Q: What is the target, and where is the site?

A: It is a MerR family transcriptional regulator from Lysinibacillus, possibly just one domain. The site is mostly helical, with a short loop, and mixes hydrophobic and charged side chains. The binder is an antibody Fv. All structures and binding effects here come from computation, not measurement.

Q: Each chain is numbered sequentially from its first residue, and these are the sequences.

Target: MKIQKTYSAEEFADKVGEKVGNIRLFRKYARKFGLIDNHEVLTEDFLPAWDIAQKLHYQKGVKWENAIKHGLSEEFGIPENESTFETEIVGANIIEHKLDEIIEYLKRITIALENKA

Starting antibody: VH: EVQLQQSGAELVKPGASVKLSCTSSGFTDDFYVIQWVKQRPEEGLEWIGRIYSISGDTKYDPKFQGKATITVDTSSNTAYLQLNSLTSEDTALYYCTRRELFISWGFIYWGQGTLVTVSA VL: DIQMTQSPASLSASVGETVTITCRASGNIYSSLSWFQQKQGKSPQLLVYSTSNLADGVPSRFSGSGSGTQYSLKINSLQPEDFGTYYCQHHFQAPWTFGGGTKLEIK

A model of the two together, with the target as the first chain:
Amino acid sequence: MKIQKTYSAEEFADKVGEKVGNIRLFRKYARKFGLIDNHEVLTEDFLPAWDIAQKLHYQKGVKWENAIKHGLSEEFGIPENESTFETEIVGANIIEHKLDEIIEYLKRITIALENKA
Amino acid sequence: EVQLQQSGAELVKPGASVKLSCTSSGFTDDFYVIQWVKQRPEEGLEWIGRIYSISGDTKYDPKFQGKATITVDTSSNTAYLQLNSLTSEDTALYYCTRRELFISWGFIYWGQGTLVTVSA
Amino acid sequence: DIQMTQSPASLSASVGETVTITCRASGNIYSSLSWFQQKQGKSPQLLVYSTSNLADGVPSRFSGSGSGTQYSLKINSLQPEDFGTYYCQHHFQAPWTFGGGTKLEIK
């Protein structure tokens, strides 16, 4: 029989170093997905889902609502509206790729200018 | 074209360790999950564990706690499965799978499998 | 941890028949279930994800259904290429365990 550490929203926020408001949003969607039996309690099983969500938000620029839905969906295998999420992620990836191309061109120009100076 | 290429077959002695690899090519994103799956001859599939590339977070089936270690090197897009203290029960075909975190669940890729034979 | 019980373990059927394979979870998996097909000597391939969604390129004669703890894969009008072994896997809460498999053989 498994006994898990449980967290209030404030405790979870403190543990992961995030604003309580974002953890309350995370908990709201965990409840909407049916994952919270006691309604207001997160267990340590939610930490990987949160970690995915925060990295999507901070590293890929995904808005919190969609990042949270996706983190929960990935960790617990629960279906979500895939077309909306994929559209947002694809757009962000295209921008990142174009920025990488621009950076590469600037590197080439810099090398050429240094050789002529 | 996406591919998962697994390392070659291993013939090892009991008590040894082995490290299997799974290299991804043709994928466009570095945010993915790798699963490792065991299949003994003429038996079913057993889930070993998974690793998220984005965090390095791992989960294992309790049967493989202490037996298996899953790692990923995102710079080379290569996942690893290390098996320790090998016994004849570890003789099996080992698969890696990859799914991208940003696409639907309908796109799960399987490697070709690596046969590990543990023989005295 | 959630265990998957798959039945039948083996099944003989003729081309053109309709068969149903079932998986029962020891706890609610919230429709987080996939079906895989494995042909002799090959890696498994995804057929169905999230209970009822067909993977790309999978013929419409395959269908998945279920909820809660009870899930089924139905194959209408069996074709020669459908023979092999079928596995379910849940993805709800790790460990993401597989069912024991169903070997589907030609009669």
């Amino acid at each position: 029989m498994k006994i898990q550490k449980t967290y209030s929203a404030e405790e979870f926020a403190d543990k992961v170093g995030e604003k309580v408001g974002n953890i309350r949003l995370f908990r709201k969607y965990a409840r909407k997905f049916g994952l919270i039996d006691n309604h207001e309690v997160l267990t340590e099983d939610f930490l990987p889902a949160w970690d995915i969500a925060q990295k999507l938000h901070y590293q890929k620029g995904v808005k919190w609502e969609n990042a949270i839905k996706h983190g929960l969906s990935e960790e617990f295998g629960i279906p979500e509206n895939e077309s909306t999420f994929e559209t947002e992620i694809v757009g962000a990836n295209i921008i990142e790729h174009k920025l990488d191309e621009i950076i590469e061109y600037l590197k080439r120009i810099t090398i050429a200018l240094e050789n002529k100076a | 074209e996406v591919q998962l290429q697994q390392s070659g077959a291993e013939l090892v002695k009991p008590g040894a360790s082995v490290k299997l690899s799974c290299t991804s090519s043709g994928f466009t994103d570095d945010f993915y999950v790798i699963q490792w799956v065991k299949q003994r001859p003429e038996e079913g599939l057993e889930w070993i564990g998974r690793i998220y590339s984005i965090s390095g977070d791992t989960k294992y089936d309790p049967k493989f706690q202490g037996k298996a270690t899953i790692t990923v090197d995102t710079s080379s897009n290569t996942a690893y499965l290390q098996l320790n203290s090998l016994t004849s029960e570890d003789t099996a075909l080992y698969y890696c799978t990859r799914r991208e975190l940003f696409i639907s669940w309908g796109f799960i890729y399987w490697g070709q499998g690596t046969l590990v034979t543990v023989s005295a | 941890d959630i265990q998957m019980t798959q039945s039948p373990a083996s099944l003989s059927a003729s081309v053109g028949e309709t068969v149903t394979i079932t998986c029962r979870a020891s706890g609610n998996i919230y429709s987080s279930l996939s079906w895989f097909q494995q042909k002799q000597g090959k890696s498994p391939q995804l057929l169905v994800y999230s209970t009822s969604n067909l993977a790309d390129g999978v013929p419409s004669r395959f269908s998945g259904s279920g909820s809660g703890t009870q899930y089924s894969l139905k194959i209408n009008s069996l074709q020669p290429e459908d023979f092999g072994t079928y596995y379910c896997q849940h993805h709800f809460q790790a460990p993401w365990t597989f069912g024991g498999g169903t070997k589907l053989e030609i009669k």

Each step is compared with the baseline, the best design so far. What does heavy-chain I to V at position 54 do?

A: Predicted binding is unchanged, so the baseline stays. Both side chains pack against target K55, and V adds a backbone hydrogen bond to it. Elsewhere, heavy-chain D30 gains a salt bridge to target K60, while light-chain Q93 loses its hydrogen bond to target D45.

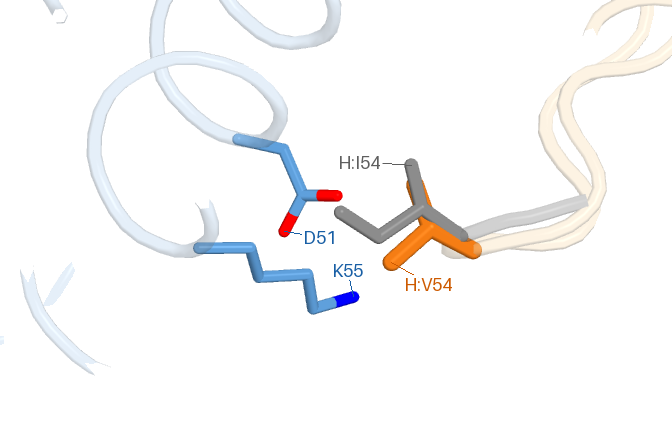
Heavy-chain I to V at position 54 is overlaid near target D51 and K55, with the old side chain gray, the new one orange and target residues blue. These views use one predicted model apiece and draw its polar contacts as dashes; the discussion ignores those that don't recur across predictions.

Q: What about heavy-chain D to F at position 29, D to S at 57 and I to D at 103?

A: Predicted binding is weaker, and no reliable pose emerges. In the baseline, D29 pairs with target K60 and hydrogen-bonds to N93, D57 rests on target P48, and I103 grazes target E86. F cannot replace those polar bonds, a plausible cost, though the mutations are not separated here.

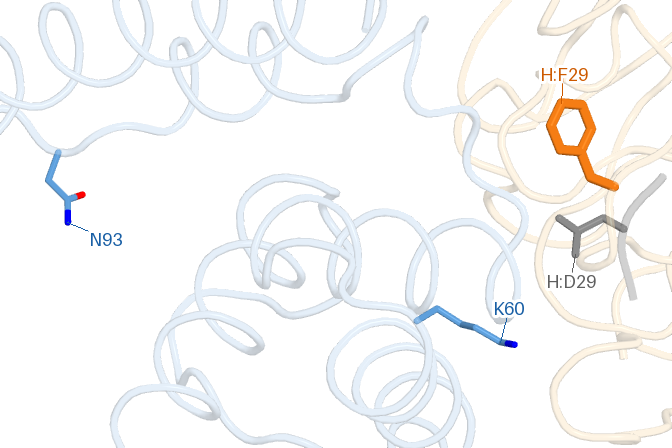
Heavy-chain D to F at position 29 is shown with target K60 and N93.

Q: And heavy-chain I to V at position 54, F to L at 102 and I to D at 103?

A: Predicted binding is improved, and this becomes the baseline. V54 still meets target K55. F102 lay against target L56, K60, F85 and I89, whereas the smaller L keeps only L56. D103 brushes target H70, and heavy-chain L101 gains packing on target I52. V54 alone was neutral, so the gain presumably involves the other mutations or their combination.

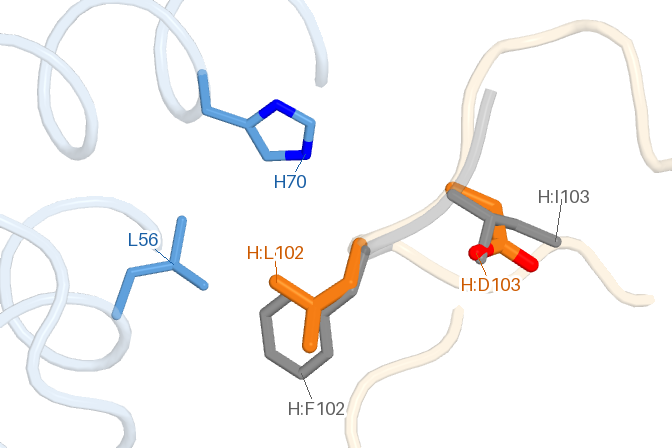
Heavy-chain F to L at position 102 and I to D at 103 are overlaid near target L56 and H70.

Q: What happens with light-chain F to Y at position 92?

A: Computed binding goes down. F packs against target L35 and F76, but Y meets I78 instead, in a shifted pose. The added hydroxyl may suit that hydrophobic patch poorly.

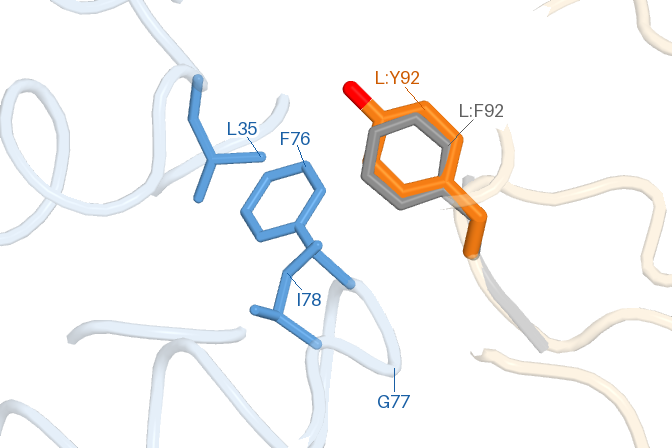
Light-chain F to Y at position 92 is overlaid near target L35, F76, G77 and I78.

Q: How does heavy-chain L to V at position 101 fare?

A: It is predicted to be strongly deleterious, leaving the antibody's placement uncertain. L101, in CDR-H3, packs against target I52 and E74 while its backbone hydrogen-bonds to H70. The shorter, beta-branched V may be unable to support that arrangement.

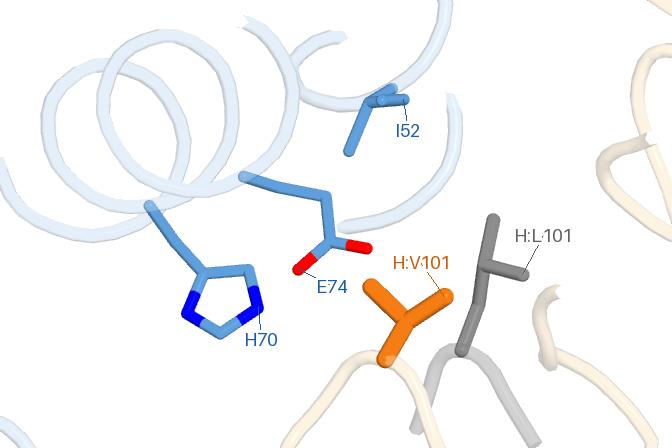
Heavy-chain L to V at position 101 is shown with target I52, H70 and E74.

Q: And heavy-chain L to Y at position 101?

A: Predicted binding is reduced. Y still reaches target I52 and E74, but the backbone bond to H70 disappears. Taken with V, this suggests that leucine's shape allows both the packing and the bond.

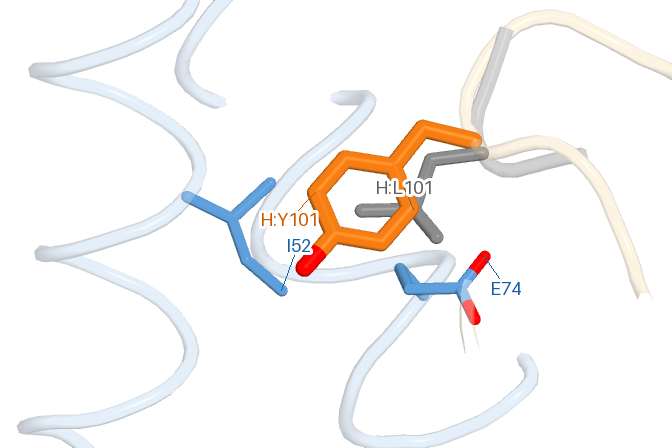
Heavy-chain L to Y at position 101 is overlaid near target I52 and E74.

Q: What does heavy-chain Y to I at position 52 do?

A: Predicted binding is stronger, making this the baseline. The new side chain keeps the packing against the target's own I52 but gives up a hydrogen bond to E75. The pose shifts: heavy-chain K59 forms a salt bridge with target E75, and heavy-chain R50 bonds to the target E74 backbone, although heavy-chain D57 comes close to E75's like charge. Removing the ring may let CDR-H2 settle more favorably.

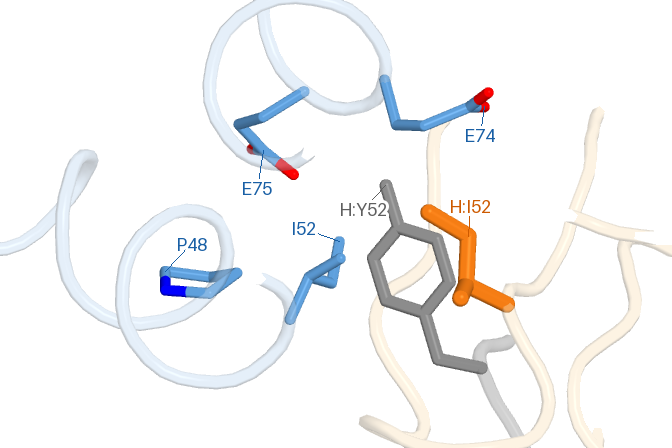
Heavy-chain Y to I at position 52 is shown with target P48, I52, E74 and E75.

Q: What about heavy-chain F to G at position 31 and L to Y at 101, with light-chain S to N at 31?

A: Computed binding drops sharply, and the pose is unresolved. Heavy-chain F31 covers target K55, L56, Q59 and K60, which glycine has no side chain to do. L101 holds target H70 and E74, while light-chain S31 only skims target E80. Either heavy-chain mutation could contribute, but the blame cannot be divided.

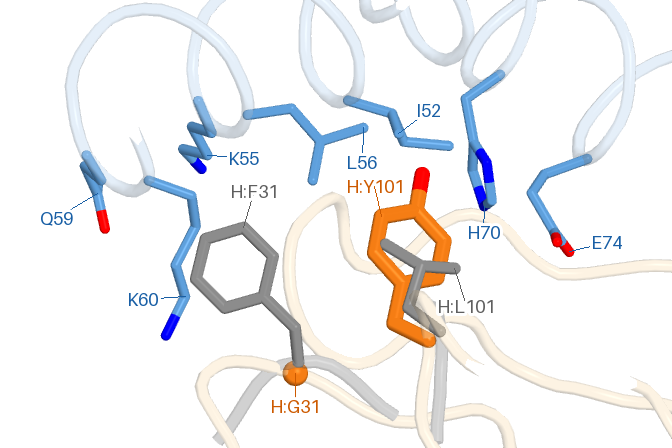
Heavy-chain L to Y at position 101 and F to G at 31 are laid onto the baseline pose near target I52, K55, L56, Q59, K60, H70 and E74.

Q: How about heavy-chain I to F at position 52?

A: Predicted binding is much weaker. F keeps contact with target I52 and adds E74, but its neighbors suffer. Heavy-chain R50 loses its bond to the target E74 backbone, K59 its salt bridge to target E75, and L101 its packing on target H70. The ring probably takes up too much room.

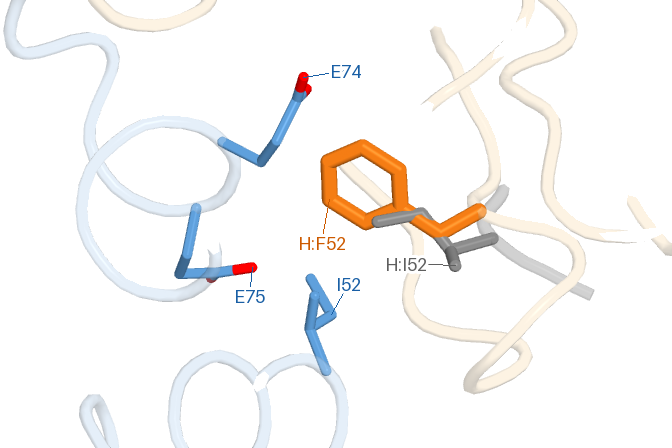
Heavy-chain I to F at position 52 is shown with target I52, E74 and E75.

Q: And heavy-chain I to D at position 52?

A: The mutation is predicted to be highly deleterious, with no dependable pose. It replaces a hydrophobic partner for target I52 with a carboxylate, which target E74 and E75 would likely repel.

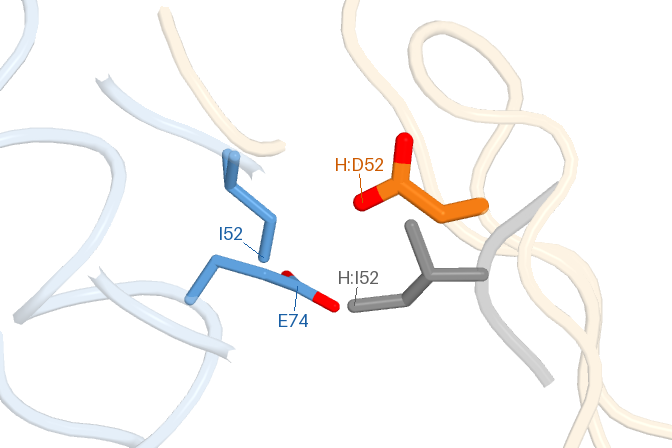
Heavy-chain I to D at position 52 is shown with target I52 and E74.

Q: What comes of heavy-chain R to L at position 99?

A: Predicted binding is greatly reduced, and no clear binding mode remains. R99 forms a salt bridge with target E74. Uncharged L cannot, so that pairing appears to be an anchor.

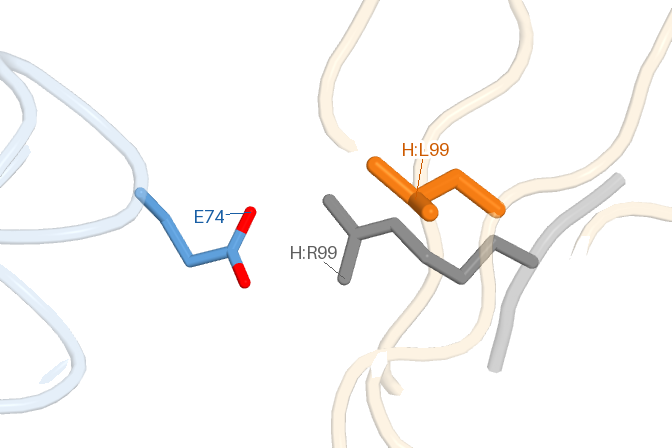
Heavy-chain R to L at position 99 is laid onto the baseline pose near target E74.

Q: What about heavy-chain S to D at position 55?

A: Computed binding goes down steeply, without a trustworthy pose. S55 only lightly touches target D51, I52 and K55. A carboxylate there may be repelled by D51, despite the nearby lysine.

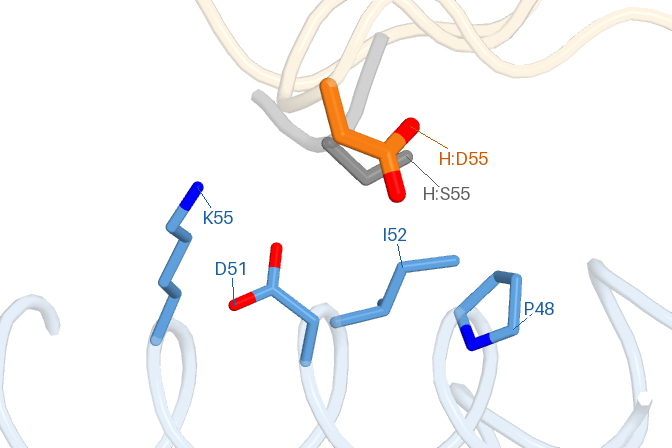
Heavy-chain S to D at position 55 is shown with target P48, D51, I52 and K55.

Q: And heavy-chain D to S at position 57, by itself?

A: It is predicted to be beneficial and joins the baseline. S keeps the packing on target P48 and hydrogen-bonds to E75, where D set one negative charge beside another. Relieving that repulsion probably explains the gain. The earlier loss in a combination containing this mutation may therefore reflect its companions or the different baseline.

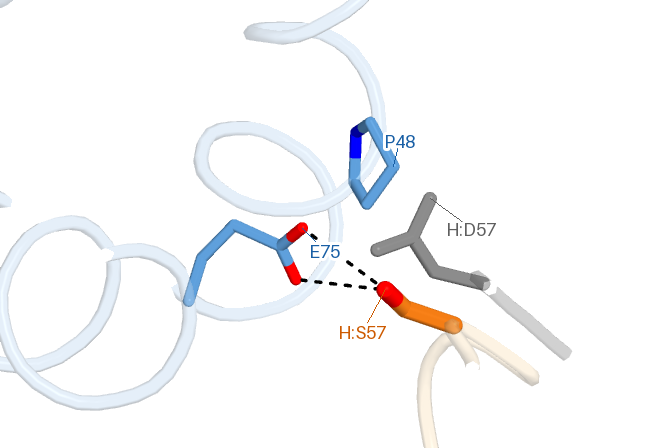
Heavy-chain D to S at position 57 is shown with target P48 and E75.

Q: What do light-chain S to A at position 32, T to A at 51 and Q to G at 93 do?

A: Together they are predicted to be neutral, so the baseline stands. Positions 32 and 51 make no lasting target contact before or after. Q93 packs on target G77 and bonds to its backbone. Although the pose shifts, G93 bonds there through its own backbone, which may compensate.

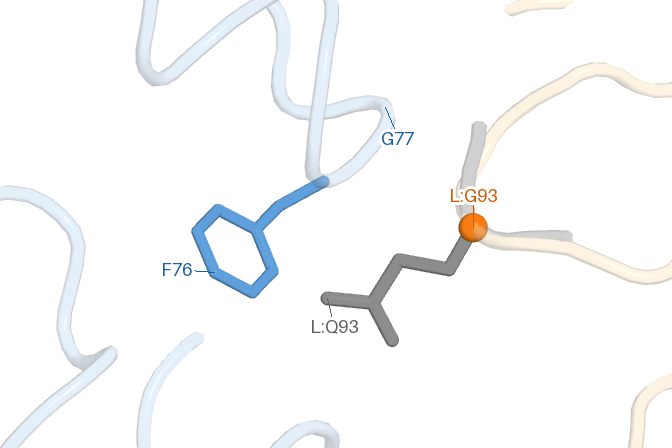
Light-chain Q to G at position 93 is overlaid near target F76 and G77.

Q: How about heavy-chain I to W at position 52, V to R at 54 and S to M at 55?

A: Predicted binding is far weaker, and the model cannot place the antibody with confidence. All three baseline residues pack around target I52, with S55 also against target P48 and D51. Every replacement is larger, so crowding is a likely cause, though no single mutation can be blamed.

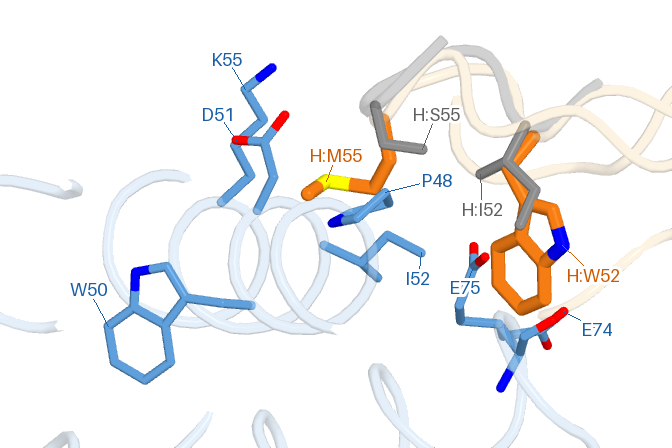
Heavy-chain I to W at position 52 and S to M at 55 are laid onto the baseline pose near target P48, W50, D51, I52, K55, E74 and E75.

Q: What happens with heavy-chain D to T at position 103?

A: Predicted binding is essentially unchanged, and D is retained. D103 hydrogen-bonds to target N93, while T makes no consistent contact, so that bond seems to add little.

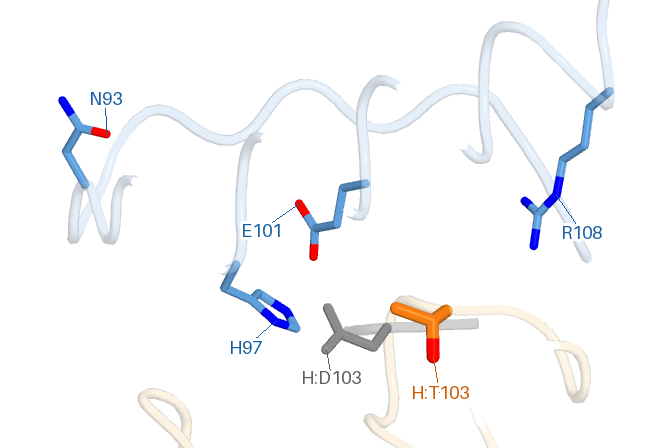
Heavy-chain D to T at position 103 is shown with target N93, H97, E101 and R108.

Q: And heavy-chain R to G at position 50?

A: Computed binding falls a long way. R50 holds target E75 through both a salt bridge and a hydrogen bond to its backbone. G keeps neither and the pose shifts, suggesting that this arginine helps position the antibody.

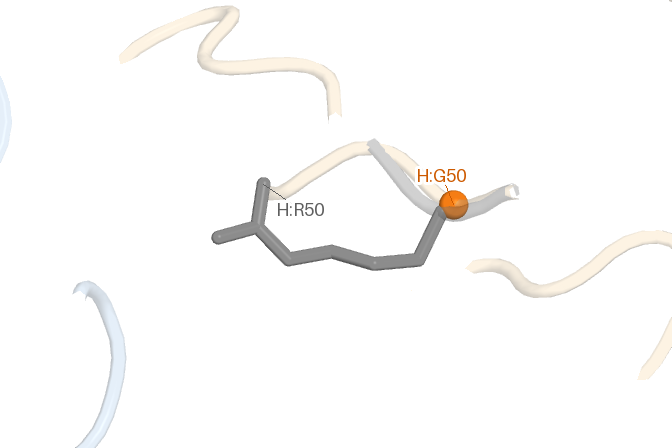
Heavy-chain R to G at position 50 is overlaid, with no target residue close enough to draw.

Q: Which design is best overall?

A: The one carrying heavy-chain Y to I at position 52, I to V at 54, D to S at 57, F to L at 102 and I to D at 103. Its predicted binding is much stronger than the starting antibody's, and its interface is modelled with confidence.

Its sequence: VH: EVQLQQSGAELVKPGASVKLSCTSSGFTDDFYVIQWVKQRPEEGLEWIGRIISVSGSTKYDPKFQGKATITVDTSSNTAYLQLNSLTSEDTALYYCTRRELLDSWGFIYWGQGTLVTVSA VL: DIQMTQSPASLSASVGETVTITCRASGNIYSSLSWFQQKQGKSPQLLVYSTSNLADGVPSRFSGSGSGTQYSLKINSLQPEDFGTYYCQHHFQAPWTFGGGTKLEIK

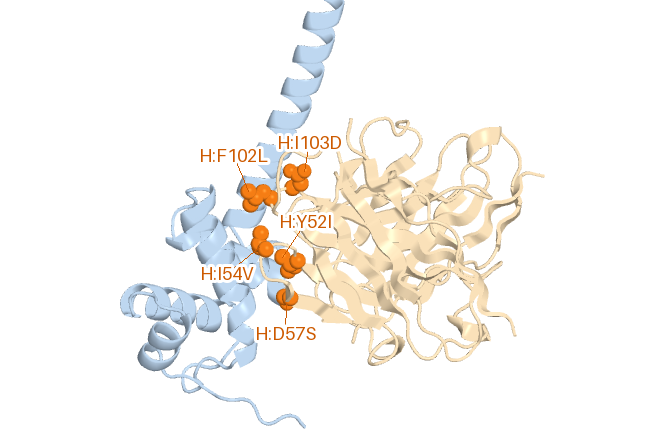
The whole final complex shows the target in pale blue, the binder in pale orange and side chains that differ from the start as orange spheres.

Q: What does this target want from a binder?

A: The predictions favor positive and neutral polar partners for target E74 and E75: heavy-chain R99 for the first, and R50, K59 and S57 for the second. They favor a compact hydrophobic residue at heavy-chain 52 against target I52, a small uncharged one at 55, and leucine at 101 against target H70 and E74.

Heavy-chain F31 and L102 cover target L56 and its surroundings, and D29 pairs with target K60, though these positions change only in combinations. Light-chain 92, beside the target loop, does better with F than Y. Heavy-chain 54 and 103 and light-chain 93 appear more tolerant.

The predictions argue against acidic residues at heavy-chain 52, 55 and 57, aromatic rings at 52 and 101, shortening 101 to V, and removing either anchoring arginine.